# Reading a nanobody interface, mutation by mutation

The target, an ACT domain-containing protein from Nocardioides: MTDQLPETLLITLSGKDRPGVTSTIFATLSRAGVEVVDIEQIVLRGRLILGVLVTAPRDWKKLSAAVVETAQALDMTVDVERGVGDNRSRAVAAPT

The starting nanobody: QVQLQESGGGLVQAGGSLRLSCAASERISSFPFMGWFRQGPGKEREFAAAISRSGGSTYYADSVKGRFTISRDNDKNTVYLQMNSLKPDDTAVYYCAATIVSSPRLIYNALFIFYWGQGTQVTVSS

This is the structural model for those sequences.
Amino acid sequence: MTDQLPETLLITLSGKDRPGVTSTIFATLSRAGVEVVDIEQIVLRGRLILGVLVTAPRDWKKLSAAVVETAQALDMTVDVERGVGDNRSRAVAAPT
Amino acid sequence: QVQLQESGGGLVQAGGSLRLSCAASERISSFPFMGWFRQGPGKEREFAAAISRSGGSTYYADSVKGRFTISRDNDKNTVYLQMNSLKPDDTAVYYCAATIVSSPRLIYNALFIFYWGQGTQVTVSS
Repeated sequence: MTDQLPETLLITLSGKDRPGVTSTIFATLSRAGVEVVDIEQIVLRGRLILGVLVTAPRDWKKLSAAVVETAQALDMTVDVERGVGDNRSRAVAAPT
Repeated sequence: QVQLQESGGGLVQAGGSLRLSCAASERISSFPFMGWFRQGPGKEREFAAAISRSGGSTYYADSVKGRFTISRDNDKNTVYLQMNSLKPDDTAVYYCAATIVSSPRLIYNALFIFYWGQGTQVTVSS
């Protein structure tokens, strides 16, 4: 069994907050069969800032292209970064 | 594409029990968490219970702890909510929920639930 950290994609998204943005992004992710490891969402003065950490599929470049296409259709700025790590250390530090 | 179908709702007297079932069109092991939300009259949809893919972790809203039990049956591809000691305040439409989110801190927020059933009405009379 490997004890290496899982490979993940960090998706960062920003732009005007409007109904359906988050659900549309999640539909794209669900079609790719990935799990969403973590999300951070902030809305400030009508702008959405969304960070989504997902498991990296074998064809992560195809997923990245689909996410970029979805974000562009929504007039959102997007970045997709491949890396390792799953935020597990943050999740373990839960309050008492 | 994913369809969730609830059953088992109905009218019950206070103190009674009901068991809700949720059947899925895809394997329930595909979702890191499945669970139940409920929406009472004039209220927002709120978290009730969730169970992890392995069945090793269960989560409950404070208002239902000790009275409700969530379980899963992978062979029947079904998630259950056993509701005991029902109170009039438990009157709500109960929605089966499934998510692709694997972090337990996120399952309490309906915004991160991606798949919903149509809901089943539970009415608890005094």

The site on the target comprised a helical face (Thr22, Ser23, Phe26, Leu29, Ser30), a loop (Val34, Glu35, Val36) and a strand (Val37, Asp38, Ile39). The starting binder covered it mainly with its CDR3 loop, while Pro32 of CDR1 and Arg53 of CDR2 met the target's Glu35. Numbering runs sequentially along each chain, without an antibody scheme. All structures and binding effects here were computed, not observed.

## 1. Binder position 106

With asparagine in place of Leu106 in CDR3, predicted binding stayed put. Leucine had packed against the target's Asp38 and Ile39; asparagine kept the Ile39 packing and hydrogen-bonded to that residue's backbone. Elsewhere, the binder gained contacts with the target's Phe26 and Glu35, but lost its salt bridge to Glu35 and some packing. The changes may have cancelled, and the starting design was kept.

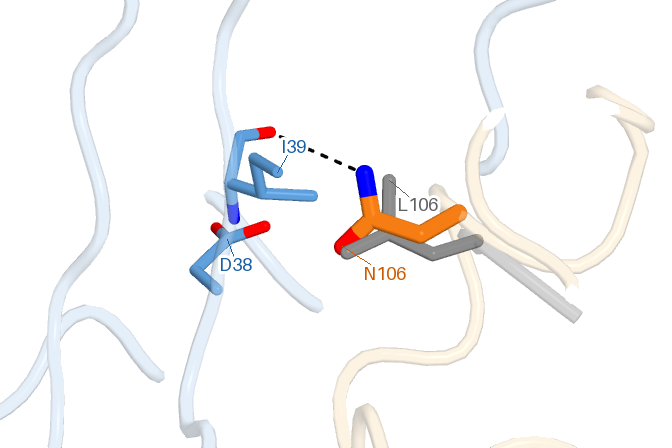
Asparagine in place of Leu106 beside Asp38 and Ile39, with the old side chain gray, the new one orange and target residues blue. Throughout, dashed lines are the polar contacts of just the one model drawn; the description keeps to bonds found in a majority of the models.

## 2. Binder positions 105 and 106

Phenylalanine in place of Arg105, with tyrosine in place of Leu106, was flagged as a predicted affinity loss. Arginine had formed salt bridges with the target's Asp38 and Glu40 and a hydrogen bond to its Ile39 backbone. Two aromatic rings may have suited this acidic patch poorly, but the mutant could not be placed reliably, and neither mutation could be blamed individually.

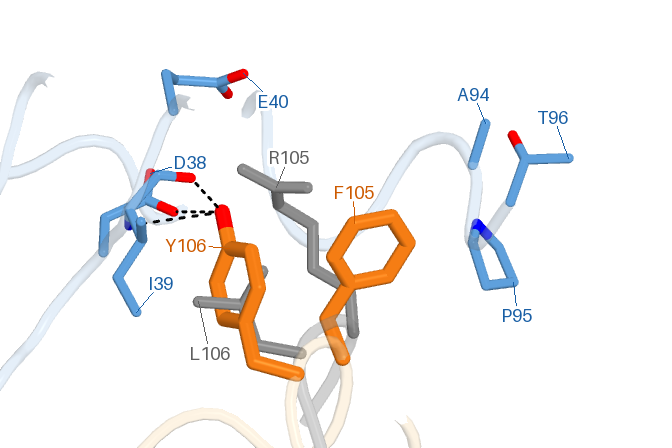
Phenylalanine and tyrosine in place of Arg105 and Leu106, near the target's Asp38, Ile39 and Glu40.

## 3. Binder position 105

Once leucine stood in place of Arg105, the binder was expected to grip more loosely than the best design so far. Its position on the target became uncertain. Leucine's side chain offers neither charge nor hydrogen bonds, so it may have been a poor neighbor for the target's Asp38 and Glu40.

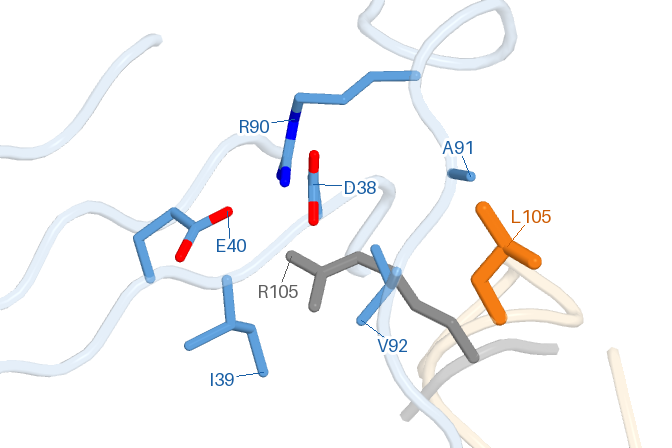
Leucine in place of Arg105, with target residues including Asp38, Ile39 and Glu40.

## 4. Binder positions 103 and 115

Predicted affinity went up for the mutant with asparagine in place of Ser103 and tryptophan in place of Tyr115. Serine had only grazed the target, whereas the longer asparagine hydrogen-bonded to the backbone of its Val37. Tryptophan traded tyrosine's hydrogen bond with the target's Ser30 for packing against it. The binder's Ser102 also gained packing on Glu35, while its Arg105 lost the bond to Ile39. Either mutation could have driven the gain, and both were carried forward.

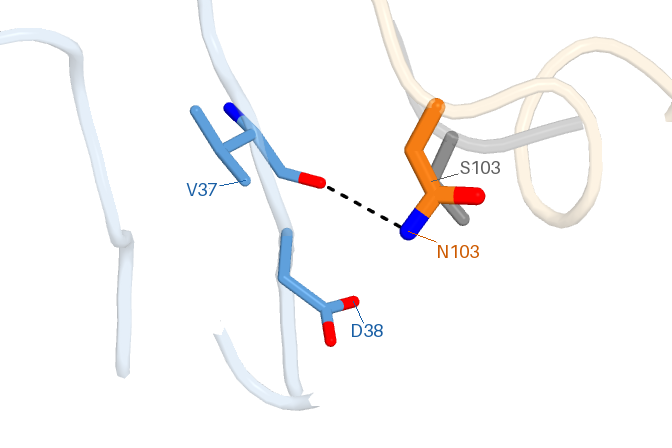
Asparagine in place of Ser103, beside the target's Val37 and Asp38.

## 5. Binder position 103

With arginine in place of Asn103, modelled binding went down sharply. Asparagine's compact amide had bonded to the target's Val37 backbone. The mutant had no dependable placement, but arginine may have been too long for that geometry, even with the target's acidic Asp38 nearby.

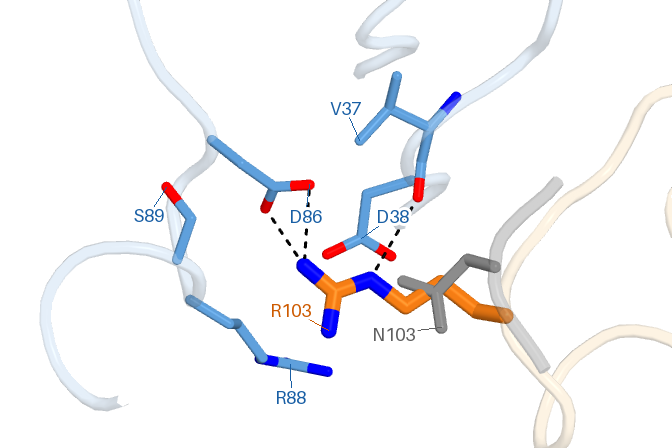
Arginine in place of Asn103, with the target's Val37, Asp38, Asp86 and Arg88.

## 6. Binder positions 103 and 111

Phenylalanine in place of Asn103, with tyrosine in place of Leu111, was flagged as a large predicted loss. Phenylalanine's ring cannot make asparagine's hydrogen bond to the target's Val37, and tyrosine enlarged a residue that had merely brushed the target's Phe26. No trustworthy arrangement emerged, and the two effects could not be separated.

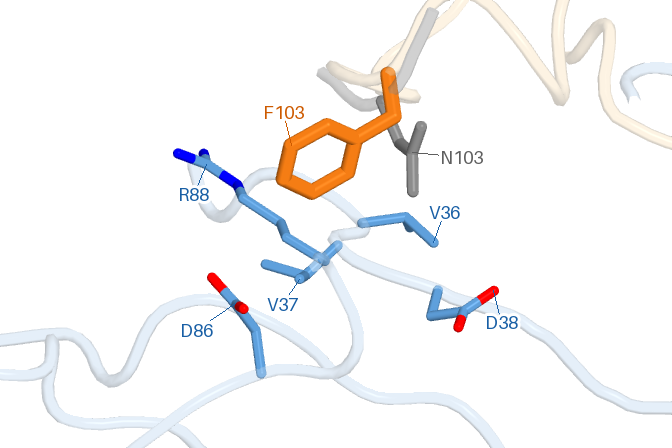
Phenylalanine in place of Asn103, near the target's Val36, Val37 and Asp38.

## 7. Binder positions 106 and 112

Given glutamine in place of Leu106 and leucine in place of Phe112, the binder was expected to grip far more loosely than the best design so far. Both original residues had packed on the target's Ile39, with Leu106 also meeting Asp38 and Phe112 meeting Phe26. The new contacts were unresolved, so this mutant alone could not show which mutation mattered.

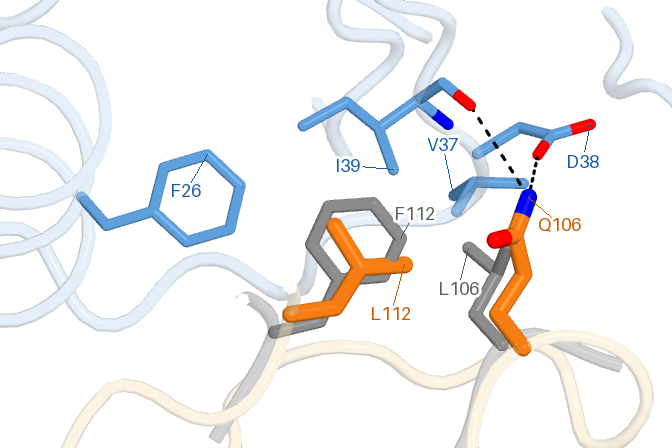
Glutamine and leucine in place of Leu106 and Phe112, around the target's Phe26, Asp38 and Ile39.

## 8. Binder position 102

Predicted affinity fell steeply with lysine in place of Ser102. Serine had packed on the target's Glu35 and hydrogen-bonded to its Val36 backbone, including a main-chain pairing. Lysine might seem a natural partner for glutamate, but no convincing complex resulted. Where two backbones approach so closely, there was probably little room for it.

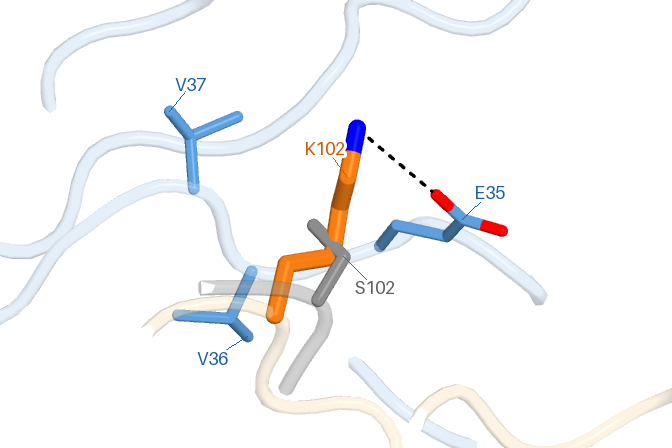
Lysine in place of Ser102, beside the target's Glu35, Val36 and Val37.

## 9. Binder position 105

With histidine in place of Arg105, computed binding held about level. Arginine's salt bridges to the target's Asp38 and Glu40 disappeared, but so did its closeness to the like-charged Arg90. Histidine made only glancing contact with the target's Arg90, Ala91 and Val92. The salt bridges thus seemed dispensable here; leucine's earlier loss may have reflected its hydrophobicity or the different background. Arginine was retained.

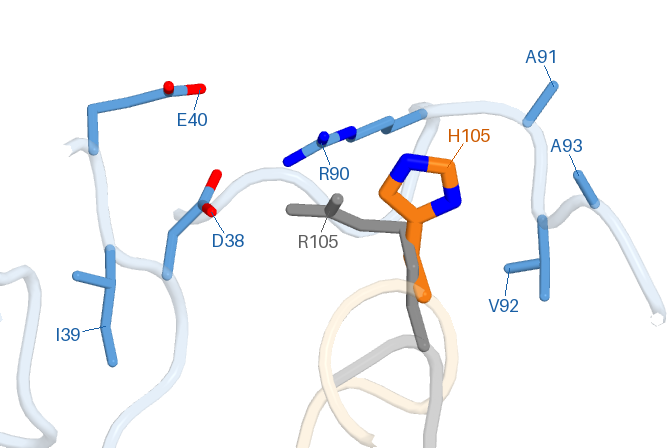
Histidine in place of Arg105, with the target's Asp38, Glu40, Arg90, Ala91 and Val92.

## 10. Binder position 103

Tyrosine in place of Asn103 was flagged as a large predicted loss, and the binder's placement became doubtful. Tyrosine can hydrogen-bond, but its hydroxyl lies beyond a rigid ring. As with arginine, the side chain was plausibly too large to reproduce asparagine's bond to the target's Val37.

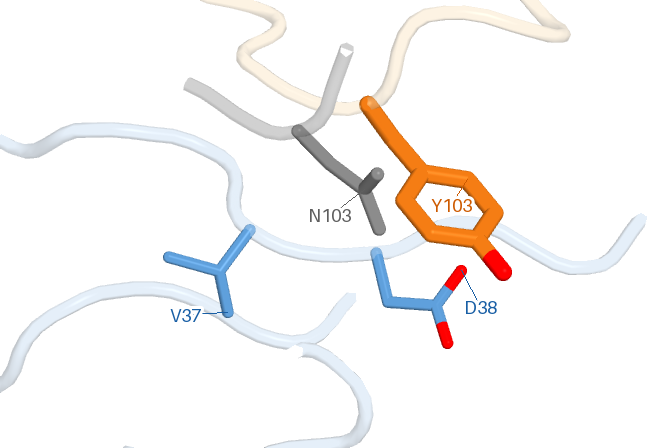
Tyrosine in place of Asn103, near the target's Val37 and Asp38.

## 11. Binder positions 100 and 102

With tryptophan in place of Ile100 and isoleucine in place of Ser102, the expected grip was far looser than that of the best design so far. Ile100 had packed on the target's Leu29, Ser30 and Val36, and both original residues had paired with the Val36 backbone. Extra bulk at either position could have disrupted that pairing, though no reliable structure confirmed it.

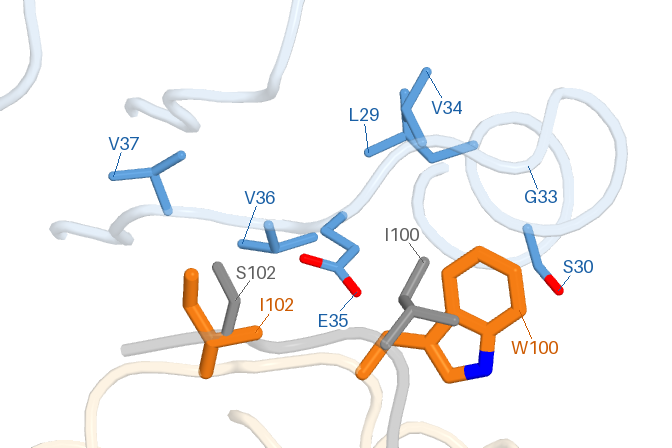
Tryptophan and isoleucine in place of Ile100 and Ser102, with the target's Leu29, Ser30, Glu35 and Val36.

## 12. Binder position 100

Predicted affinity went down with glycine in place of Ile100. The main-chain hydrogen bond to the target's Val36 survived, but the packing on Leu29, Ser30 and Val36 vanished, and the binder's Pro32 lost contact with Glu35. Backbone pairing alone was apparently not enough: the hydrophobic side chain seemed to contribute too.

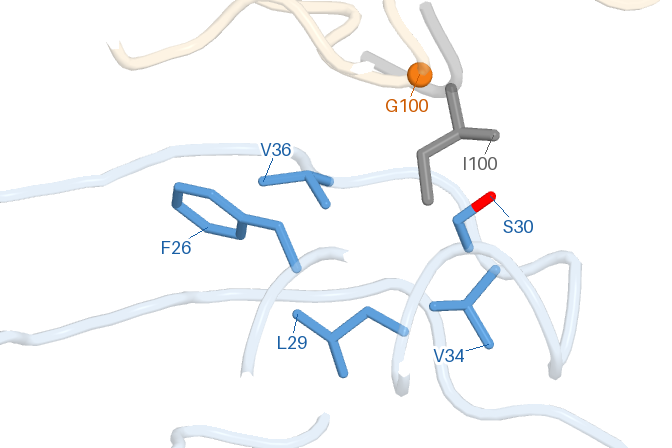
Glycine in place of Ile100, facing the target's Leu29, Ser30 and Val36.

## 13. Binder positions 100 and 112

With serine in place of Ile100 and leucine in place of Phe112, modelled binding dropped heavily, and the complex was poorly defined. Small, polar serine probably could not replace isoleucine against the target's Leu29 and Val36. That reading fitted the glycine result, although the second mutation prevented a firm assignment.

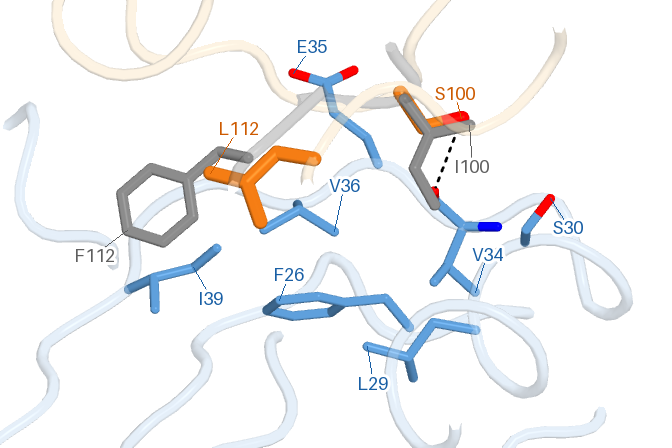
Serine and leucine in place of Ile100 and Phe112, with the target's Phe26, Leu29, Val36 and Ile39.

## 14. Binder position 112

Leucine in place of Phe112, on its own, was flagged as a predicted affinity gain. Leucine kept the packing on the target's Ile39 and gave up Phe26, while the binder's Phe114 gained contact with the target's Ser23. The smaller side chain may have let the loop settle against the helix. This mutation was carried forward. The losses in mutants 7 and 13 therefore pointed to its partner mutations, or to the combinations.

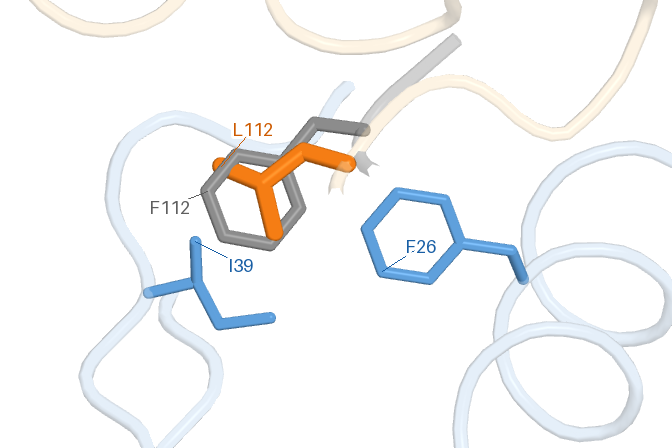
Leucine in place of Phe112, beside the target's Phe26 and Ile39.

## 15. Binder position 101

Once isoleucine stood in place of Val101, the binder was expected to grip more tightly than the best design so far. Both residues packed on the target's Phe26 and Val36, so no new partner explained the gain. Isoleucine's extra carbon may have filled that hydrophobic space more fully. The mutation was kept.

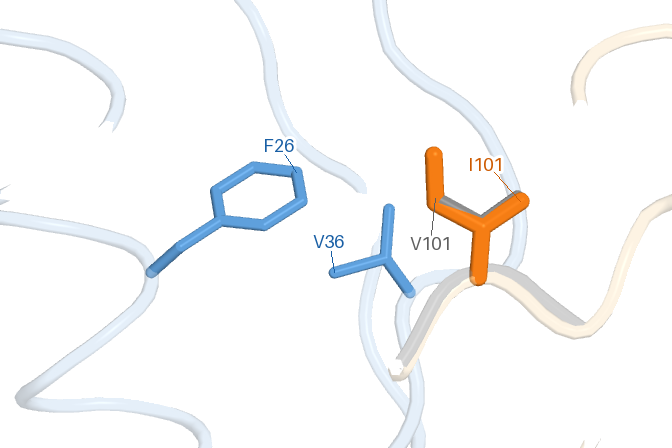
Isoleucine in place of Val101, against the target's Phe26 and Val36.

## 16. Binder position 106

Predicted affinity fell greatly with arginine in place of Leu106. Leucine had rested on the target's Asp38, yet offering that residue a positive charge produced no credible complex. Since asparagine had been tolerated earlier, length or charge seemed a likelier problem than polarity itself.

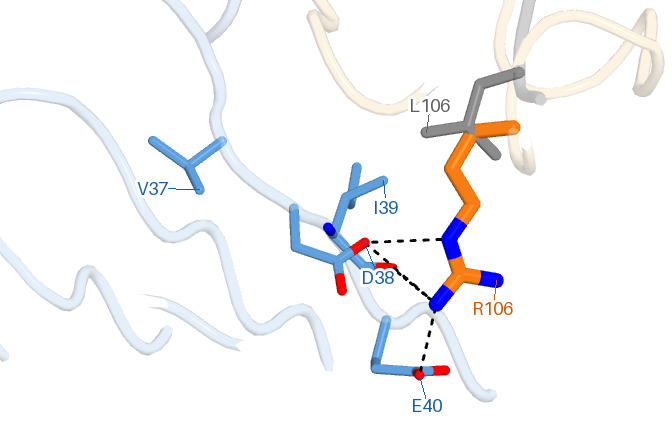
Arginine in place of Leu106, near the target's Val37, Asp38, Ile39 and Glu40.

## 17. Binder position 32

With histidine in place of Pro32 in CDR1, computed binding declined drastically. Proline had packed on the target's Glu35, and histidine's contacts could not be established. Proline restricts its own backbone, so the mutation may have altered the loop's shape as well as adding bulk.

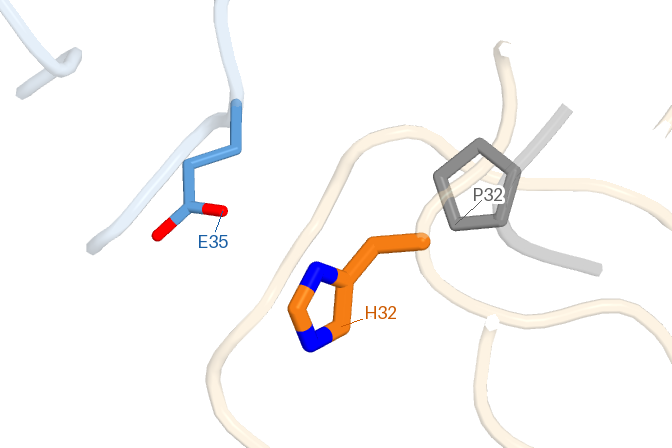
Histidine in place of Pro32, beside the target's Glu35.

## The resulting design

The best design overall was mutant 15: QVQLQESGGGLVQAGGSLRLSCAASERISSFPFMGWFRQGPGKEREFAAAISRSGGSTYYADSVKGRFTISRDNDKNTVYLQMNSLKPDDTAVYYCAATIISNPRLIYNALLIFWWGQGTQVTVSS

It carried Ile101, Asn103, Leu112 and Trp115. Its predicted binding was far better than the starting design's, with moderate confidence in the modelled interface.

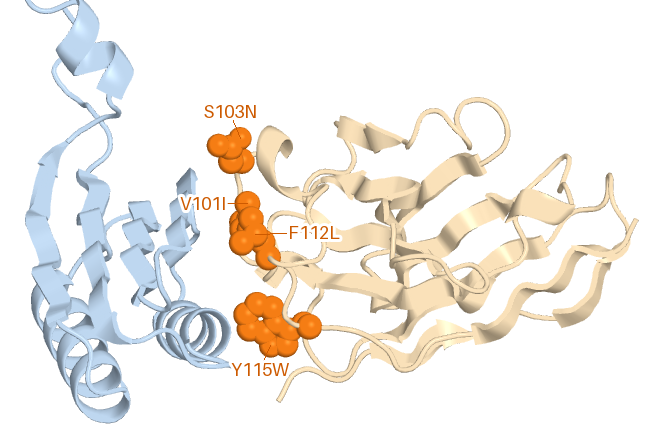
The whole final complex, with the target pale blue, the binder pale orange and side chains differing from the start as orange spheres.

## What this target wants

The predictions favored a CDR3 that followed the target's backbone closely. Binder residues Ile100 and Ser102 paired with the target's Val36, and Asn103 bonded to its Val37, suggesting a need for compact, polar side chains at 102 and 103. Around these bonds, they favored aliphatic packing: isoleucines at 100 and 101 on the target's Phe26 and Val36, and leucines at 106 and 112 on its Asp38 and Ile39, respectively. The binder's aromatic Phe114 and Trp115 covered the helix, while its Pro32 and Arg53 held the target's Glu35.

The predictions disfavored long or bulky side chains at binder positions 102 and 103, stripping the side chain from 100, leucine at 105 and histidine at 32. Adding positive charge at 102, 103 or 106 also fared badly despite the target's nearby acids, suggesting that close fit mattered more than complementary charge.